# A nanobody against a TNase-like domain

The starting design is a 122-residue nanobody that sits across several strands and the adjoining loops of its target, a TNase-like domain-containing protein from a Candidatus Woesearchaeota archaeon. All structures here are modelled, and whether a mutation strengthens, weakens or maintains binding is likewise decided by computation, with nothing measured.

Target sequence: MKAYYLLPLIILISSCSIYFEPEFNLTNEVRIYQVIDGDTFIASGGEYVRIIGIDAPEKKQEGYHEATDFLREFEGKTVILEEENKNRDKFGRLLRHAYVDNQSLAVALLENKHAVIYSSYNGTYYEEFLAAAK

Starting nanobody: QVQLQESGGGLVQAGGSLRLSCAVSGSLSSNYYMDWYRQAPGKQRELVASLFSDGRTVYADSVKGRFTITRDNAKNTVYLQMNSLKPEDTAVYYCHAAEPNELVEYKFNNYWGQGTQVTVSS

In silico complex, binder last:
């Protein structure tokens, strides 16, 4: 009874190599592959990361190159990511706080005047970001 | 249509060497990333080595100075040379590639091999 129904299923399972495309990008420890601008980078596992709580100049704005170059100093380094409220923005980018050697990248960018506090940010680190931005 | 196939795993004594190969079929864009990951029993998969499209390489601290990632463009193959192997290097090793998706902004195409077992005996 069960044997002839199981044999076809077993054969189908053995041919499904795509079945092993697991979720390898769920770790919060990543590497910066490439910096896009002062608040956005590409992380290992093929994910775009948008740094929470800051707003850096975009490509056609004054200060873009300086902010981007500052963040590029961290390319190839190990980064710890921290989710706060929302996992992804409307474009599908991961929304994360980012830390290198226990230092917040957002704080570093604010202290060096390469970003401003995002206008609607009032999350966990708001007071810390206010102090960093001076 | 990118596919990755690992080979070169096996059993080796501590202190020995192995070279893993990752044959790439198909074409990746000019802005891509190649990685080696490993997963030991009961542990999460961890990033071991990365090779960027501009030739830069990055390694996990646990393998720095012992492992080397390289690419042979003529053979369309990425290698992981593993020297001074330790029992804690025992794992399934996976080749991974990532490239920007040309149709969906902010999305990557990710490609994984099926893995090759490396066992380091003491």
């Amino acid at each position: 009874m069960k044997a002839y129904y199981l044999l076809p299923l077993i054969i189908l399972i053995s041919s499904c190599s795509i079945y092993f495309e697991p979720e390898f990008n769920l770790t919060n420890e990543v590497r910066i592959y490439q910096v896009i601008d002062g608040d956005t980078f590409i992380a290992s596992g093929g994910e775009y990361v948008r740094i929470i709580g800051i707003d850096a100049p975009e490509k056609k704005q004054e200060g873009y190159h300086e902010a981007t170059d500052f963040l590029r100093e961290f390319e190839g380094k190990t980064v710890i990511l921290e989710e706060e409220n929302k996992n992804r923005d409307k474009f599908g980018r991961l929304l994360r706080h980012a830390y290198v050697d226990n230092q917040s990248l957002a704080v570093a960018l604010l202290e060096n005047k390469h970003a401003v506090i995002y206008s609607s940010y009032n999350g966990t680190y708001y007071e810390e970001f206010l102090a960093a931005a001076k | 249509q990118v596919q990755l196939q690992e080979s070169g795993g096996g059993l080796v004594q501590a202190g020995g060497s192995l070279r893993l190969s990752c044959a790439v079929s198909g074409s990746l864009s000019s802005n891509y990333y190649m990685d080696w990951y490993r997963q030991a029993p009961g542990k999460q998969r961890e990033l071991v080595a990365s090779l960027f499209s501009d030739g830069r390489t990055v390694y996990a601290d646990s393998v720095k100075g012992r492992f080397t990632i390289t690419r042979d463009n003529a053979k369309n193959t990425v290698y992981l040379q593993m020297n001074s192997l330790k029992p804690e290097d025992t794992a399934v090793y996976y080749c991974h590639a990532a490239e920007p998706n040309e149709l969906v902004e902010y999305k990557f195409n990710n490609y994984w091999g099926q893995g090759t077992q490396v066992t380091v005996s003491s």

Numbering runs sequentially along each chain, without an antibody scheme. Both chains have a Tyr33. The target's lies on a strand, surrounded by binder Tyr33 and Asp35 from CDR1 and Phe52 from CDR2. Binder Tyr33 also hydrogen-bonds to target Gln34.

In CDR2, Arg56 forms a salt bridge with target Glu75, Val58 rests against target Arg31 and Gly76, and Tyr59 makes a backbone hydrogen bond with that arginine. CDR3 presents Tyr106 to target Tyr48, Phe91 and Arg93, and Phe108 to target Ile42, Gly46 and Tyr48. From the framework, Leu47 meets target Arg31, while Arg45 and Trp112 meet target Phe24.

Each mutant is compared with the parent, meaning the best design so far, which at first is the starting nanobody.

## CDR3 and the surroundings of target Tyr33

What does p.Phe108Trp, in CDR3, do to the complex? The modelled interaction gets weaker. Phenylalanine spans target Ile42, Gly46 and Tyr48, whereas tryptophan keeps the first two and loses Tyr48 as the binder repositions. The larger ring probably cannot settle into the same space, and the parent keeps Phe108.

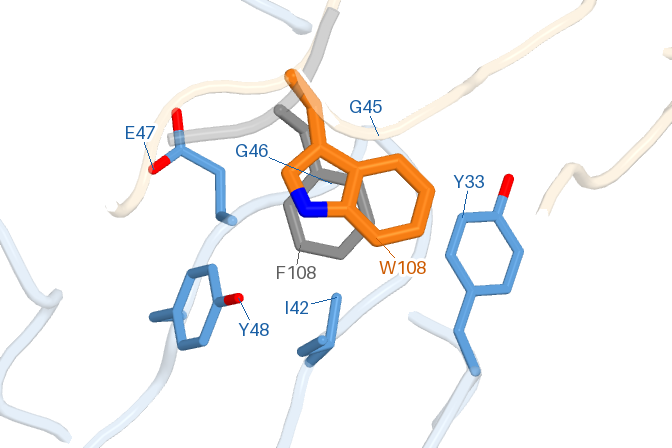
The p.Phe108Trp site with target Ile42, Gly46 and Tyr48, showing the old side chain in gray, the new one in orange and target residues in blue. Only one of the repeated predictions is pictured each time, with dashes for its possible hydrogen bonds; a bond that most other predictions lack is treated as absent in the text.

How does p.Asp35Asn fare in CDR1? Predicted affinity decreases sharply. Aspartate both hydrogen-bonds to target Tyr33 and lies snugly against it, while asparagine retains only the bond. Binder Ser50 gains a hydrogen bond and packing with that tyrosine, but binder Val58 loses target Gly76. The two side chains are nearly the same size, so charge may matter: a carboxylate accepts a hydrogen bond from a tyrosine hydroxyl more strongly than an amide does.

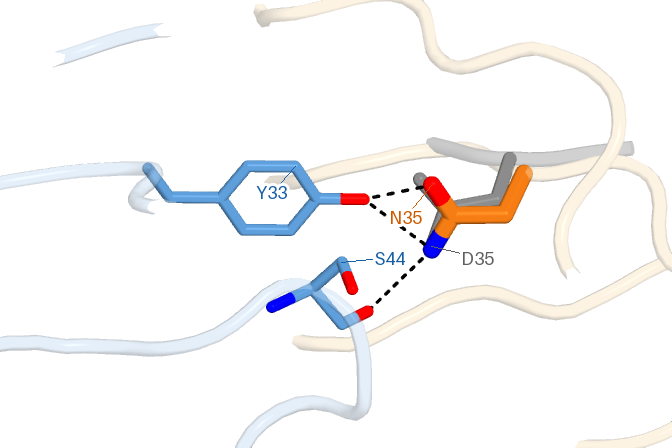
The p.Asp35Asn site beside target Tyr33 and Ser44.

What follows from p.Asp35Leu + p.Arg56Tyr + p.Tyr106Glu, one mutation in each CDR? This mutant ranks far lower. It cannot be placed reliably on the target, so its contacts are unknown. It gives up the aspartate bonded to target Tyr33, the arginine paired with target Glu75 and the ring lying against target Tyr48, Phe91 and Arg93. Any of these losses could contribute.

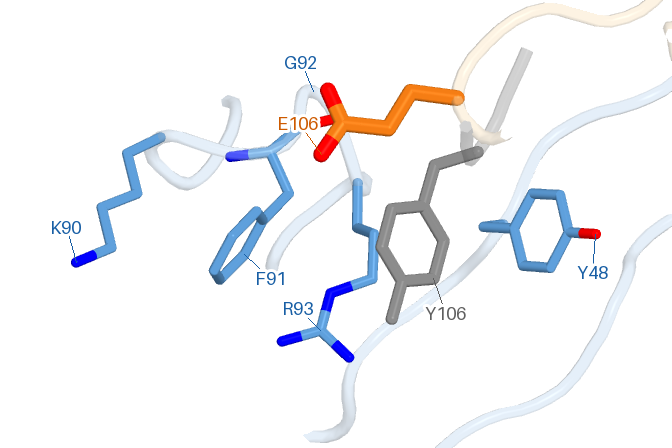
The p.Tyr106Glu site near target Tyr48, Phe91 and Arg93, with the mutant laid onto the parent's pose.

And p.Lys107Arg, between the two aromatic residues of CDR3? The ranking is essentially unchanged. Lysine only grazes target Tyr48, and arginine does the same. Exchanging one long, positive side chain for another apparently matters little at the edge of the interface, and Lys107 stays.

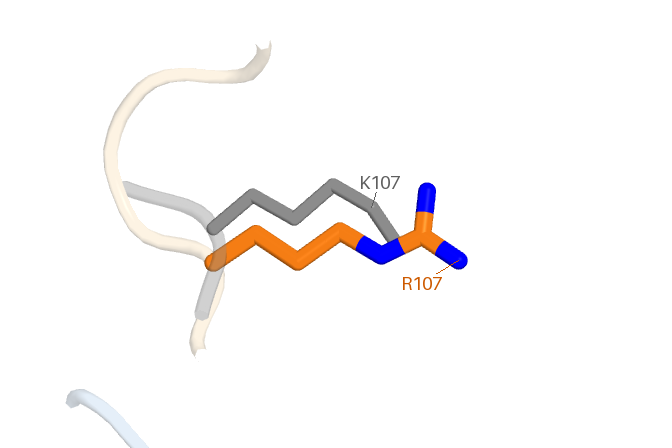
The p.Lys107Arg site, with no target residue near enough to be drawn.

## CDR2 and position 106 of CDR3

What happens with p.Val58Asp + p.Tyr59Ala + p.Ala98Tyr, two mutations in CDR2 and one in CDR3? Together they are predicted to destabilize the complex. Asp58 trades valine's packing against target Arg31 and Gly76 for a salt bridge with Arg31, while Ala59 only brushes that arginine and the backbone hydrogen bond disappears. Tyr98 leans on target Tyr33 and Gly46, where alanine scarcely reached Gly46.

The binder also shifts, letting its Ser50 hydrogen-bond to target Tyr33 and its Phe108 reach target Glu47. These gains evidently fail to cover the costs, though no single mutation can be blamed.

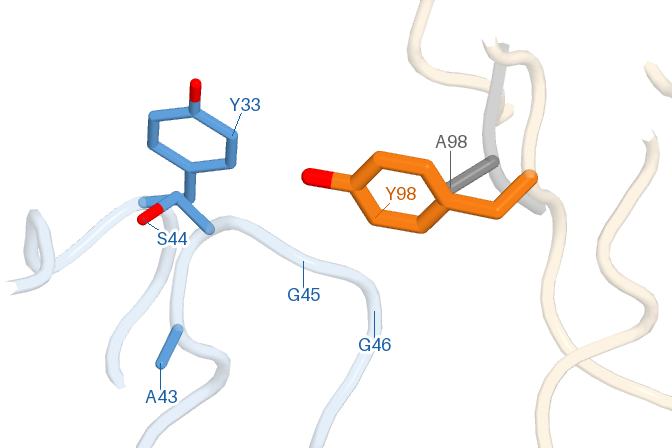
The p.Ala98Tyr site with target Tyr33, Ser44, Gly45 and Gly46.

Where does p.Tyr106Leu, in CDR3, stand against the parent? It ranks lower. Leucine still meets target Tyr48 and Arg93, but no longer Phe91. A flat aromatic ring can lie against other rings and against arginine's guanidinium group, which a branched aliphatic chain probably does less well.

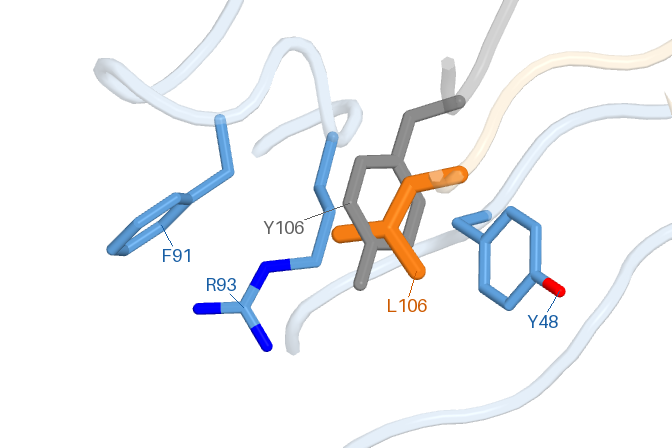
The p.Tyr106Leu site among target Tyr48, Phe91 and Arg93.

What about p.Val58Glu alone, in CDR2? Predicted affinity stays about level. Glutamate keeps valine's contact with target Gly76, loses the packing against target Arg31 and forms no salt bridge in its place. An opposite charge nearby does not guarantee an ion pair. The contacts do not show why the lost packing costs so little, and the parent retains valine.

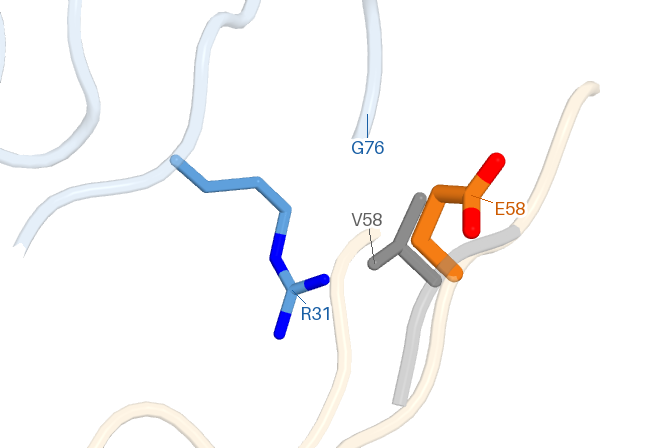
The p.Val58Glu site next to target Arg31 and Gly76.

Back in CDR3, what is the effect of p.Tyr106Pro? The modelled interaction gets much weaker, and no dependable binding arrangement emerges. Proline removes the ring that met target Tyr48, Phe91 and Arg93. It also restricts the backbone and lacks an amide hydrogen, so it may distort the loop as well.

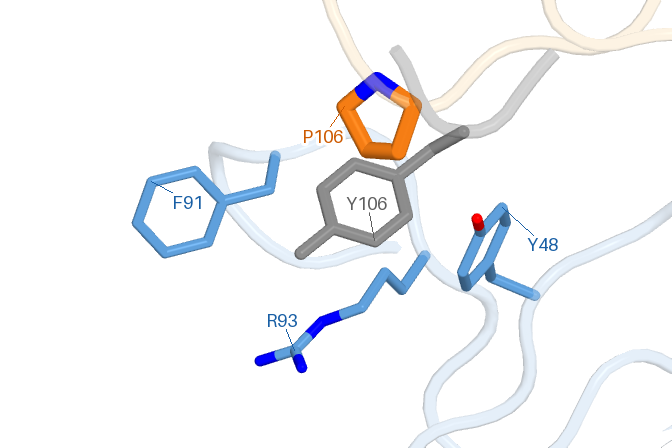
The p.Tyr106Pro site with target Tyr48, Phe91 and Arg93.

How does p.Tyr106Val compare with the parent? Predicted affinity decreases. Yet valine touches target Tyr48, Phe91 and Arg93, just as tyrosine does, so the identity of the partners cannot explain the result. A small side chain may reach the same neighbors while covering less of their surface.

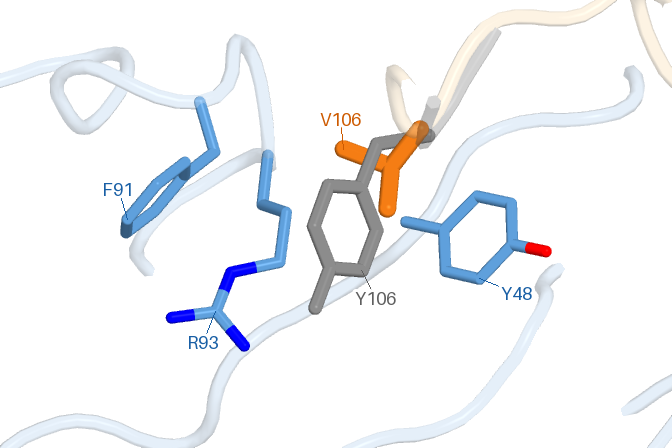
The p.Tyr106Val site facing target Tyr48, Phe91 and Arg93.

What comes of p.Val58Ile, in CDR2? The modelled interaction gets stronger. Isoleucine preserves the contacts with target Arg31 and Gly76 and, being one carbon larger, also reaches target Tyr33. The binder resettles, and its Ser50 now lies against that tyrosine and hydrogen-bonds to it.

The Ser50 bond also appears in lower-ranking mutants, so it is not sufficient by itself; fuller nonpolar packing is the likelier explanation. Ile58 is carried forward, and this mutant becomes the parent.

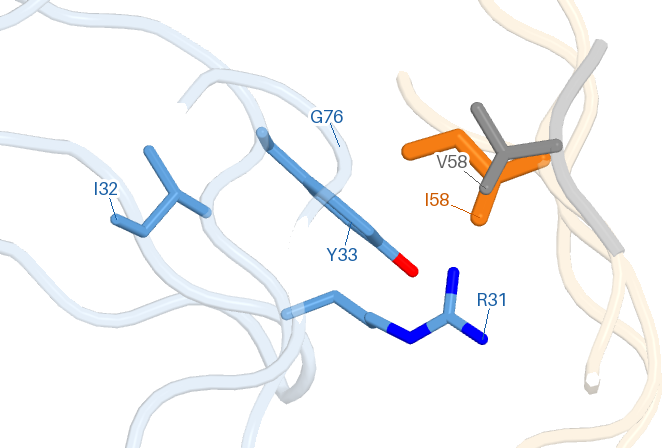
The p.Val58Ile site with target Arg31, Tyr33 and Gly76, the old binder laid onto the new pose.

## The CDR1 and CDR3 side of the interface

What does p.Tyr33Arg + p.Phe52Trp + p.Phe108Leu do, altering an aromatic residue in each CDR? The mutant ranks far below the new parent and has no trustworthy modelled position. In that parent, binder Tyr33 touches target Tyr33 and Ile42 and bonds to Gln34, while binder Phe52 flanks target Tyr33. Binder Phe108 covers target Ile42, Gly46, Glu47 and Tyr48. Changing charge, bulk and shape together plausibly spoils this fit, but the individual effects cannot be separated.

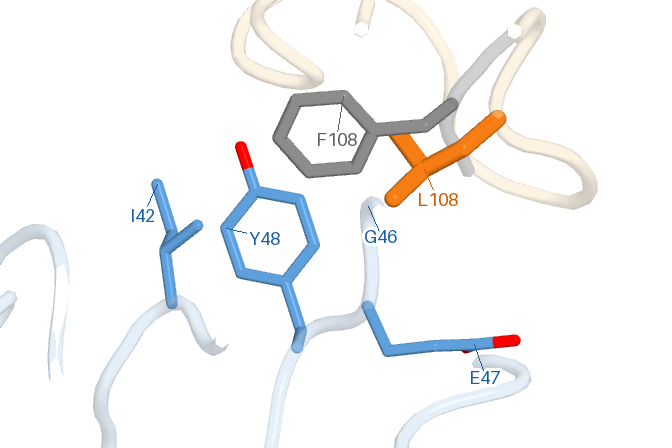
The p.Phe108Leu site near target Ile42, Gly46, Glu47 and Tyr48, with the mutant laid onto the parent's pose.

How does the complex respond to p.Glu105Pro in CDR3? The mutation is predicted to destabilize it. Both residues only skim target Phe91, so the contacts offer no explanation. Proline might constrain the backbone unfavorably just before binder Tyr106.

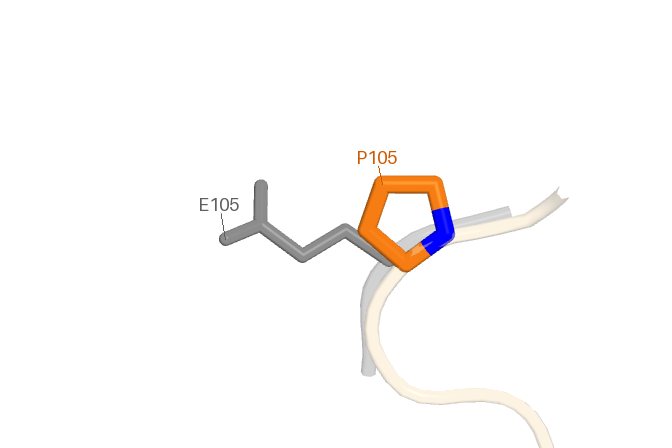
The p.Glu105Pro site, where no target residue lies close enough to be shown.

One residue along, what does p.Tyr106Asn bring? Predicted affinity decreases steeply. Asparagine holds on to target Tyr48 and Arg93 but loses Phe91, and binder Tyr33 also parts from target Ile42. Leucine kept the same partners at a smaller cost, albeit in the earlier parent. This suggests that the patch prefers nonpolar surface to a small polar amide.

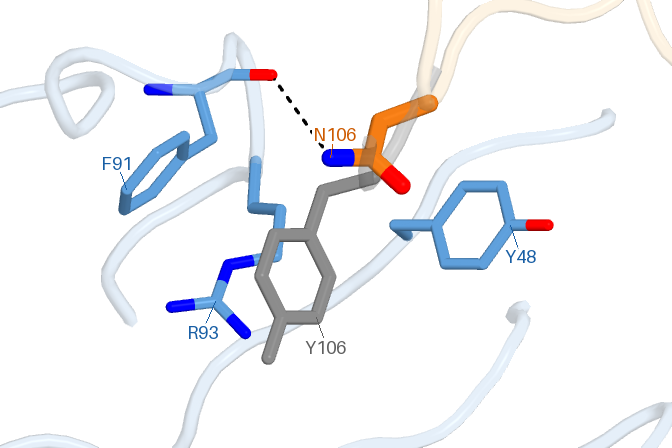
The p.Tyr106Asn site beside target Tyr48, Phe91 and Arg93.

What is the result of p.Tyr33Val in the binder's CDR1? The modelled interaction is far weaker. Valine still touches target Tyr33, but the packing against target Ile42 and the hydrogen bond to target Gln34 are gone. Binder Ser50 and Ile58 also lose their hold on target Tyr33, and a new hydrogen bond from binder Asn110 to the backbone of target Gly45 does not compensate. The binder's tyrosine seems both to make its own contacts and to help seat its neighbors.

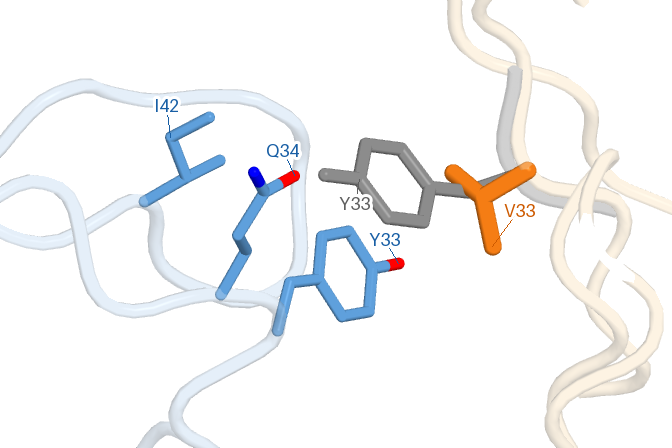
The binder's p.Tyr33Val site with target Tyr33, Gln34 and Ile42.

And p.Tyr106Glu in CDR3, this time on its own? It ranks far lower. Glutamate stays against target Tyr48 and Arg93 and forms a salt bridge with the arginine. However, it loses target Phe91, and binder Ser50 and Ile58 no longer nestle against target Tyr33. An ion pair requires both charges to shed some water, and here it apparently cannot replace broad aromatic packing.

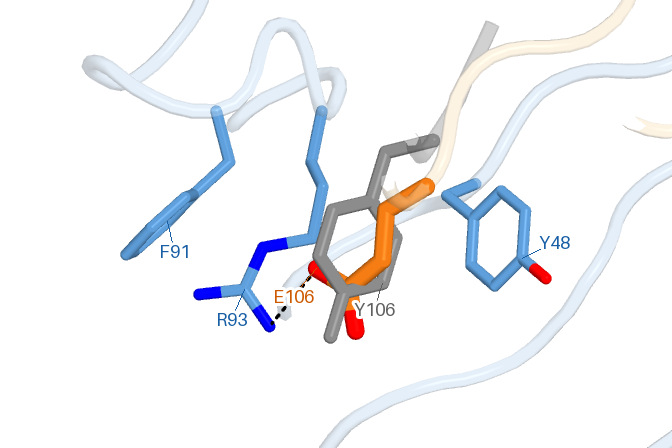
The p.Tyr106Glu site among target Tyr48, Phe91 and Arg93.

What does p.Ala98Leu + p.Asn109Leu + p.Asn110His, all in CDR3, do? The combination is predicted to stabilize the complex. Leu98 lies against target Gly45 and Gly46, which alanine hardly engaged. Position 109 has no lasting target contact before or after, and His110 grazes target Phe24 as well as the two glycines that asparagine brushed.

As the binder moves, its Leu47 leaves target Arg31 and its His96 leaves target Gly45. Like charges also draw close: binder Lys64 to target Arg31, and binder Lys107 to target Arg88. Glycines leave backbone exposed for a leucine to cover, which may outweigh these costs, but no mutant isolates that effect. All three mutations are carried forward.

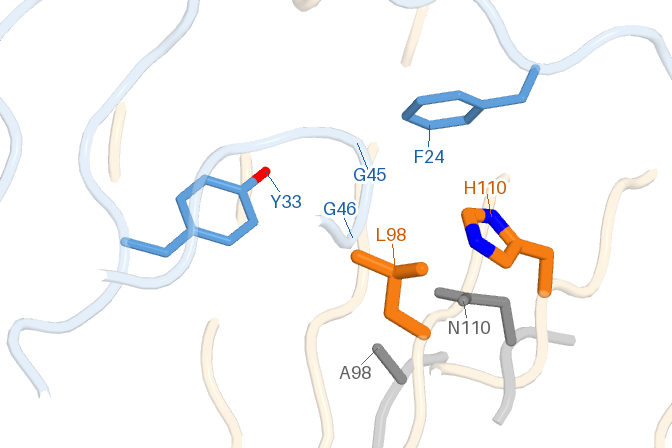
The p.Asn110His and p.Ala98Leu sites with target Phe24, Tyr33, Gly45 and Gly46.

## The interface as a whole

The best design carries p.Val58Ile + p.Ala98Leu + p.Asn109Leu + p.Asn110His. It ranks far higher than the starting nanobody, and its interface is predicted with confidence.

Final nanobody: QVQLQESGGGLVQAGGSLRLSCAVSGSLSSNYYMDWYRQAPGKQRELVASLFSDGRTIYADSVKGRFTITRDNAKNTVYLQMNSLKPEDTAVYYCHALEPNELVEYKFLHYWGQGTQVTVSS

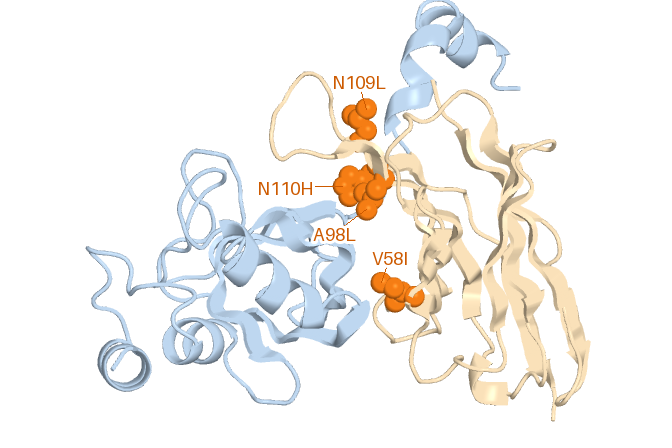
The whole final complex, with the target in pale blue, the binder in pale orange and side chains that differ from the start as orange spheres.

The predictions favor a binder that closely surrounds target Tyr33. That means a tyrosine at binder position 33 that also bonds to target Gln34, an aspartate at 35, and an isoleucine at 58 spanning target Arg31, Tyr33 and Gly76. Binder Leu47, Ser50 and Phe52 complete the enclosure. The binder's Arg56 salt bridge and Tyr59 backbone bond persist, though neither residue is mutated alone.

In CDR3, the predictions favor tyrosine at 106 against target Tyr48, Phe91 and Arg93, and phenylalanine at 108 over target Ile42, Gly46 and Tyr48. Leucine at 98 covers target Gly45 and Gly46, with support only in combination with binder Leu109 and His110.

They argue against shrinking binder Tyr33, neutralizing Asp35, enlarging Phe108 to tryptophan, placing proline at 105 or 106, and exchanging Tyr106 for an aliphatic, small polar or acidic residue. On this surface, the models reward well-fitted rings and nonpolar packing, and neither mutant with a new salt bridge outranks its parent.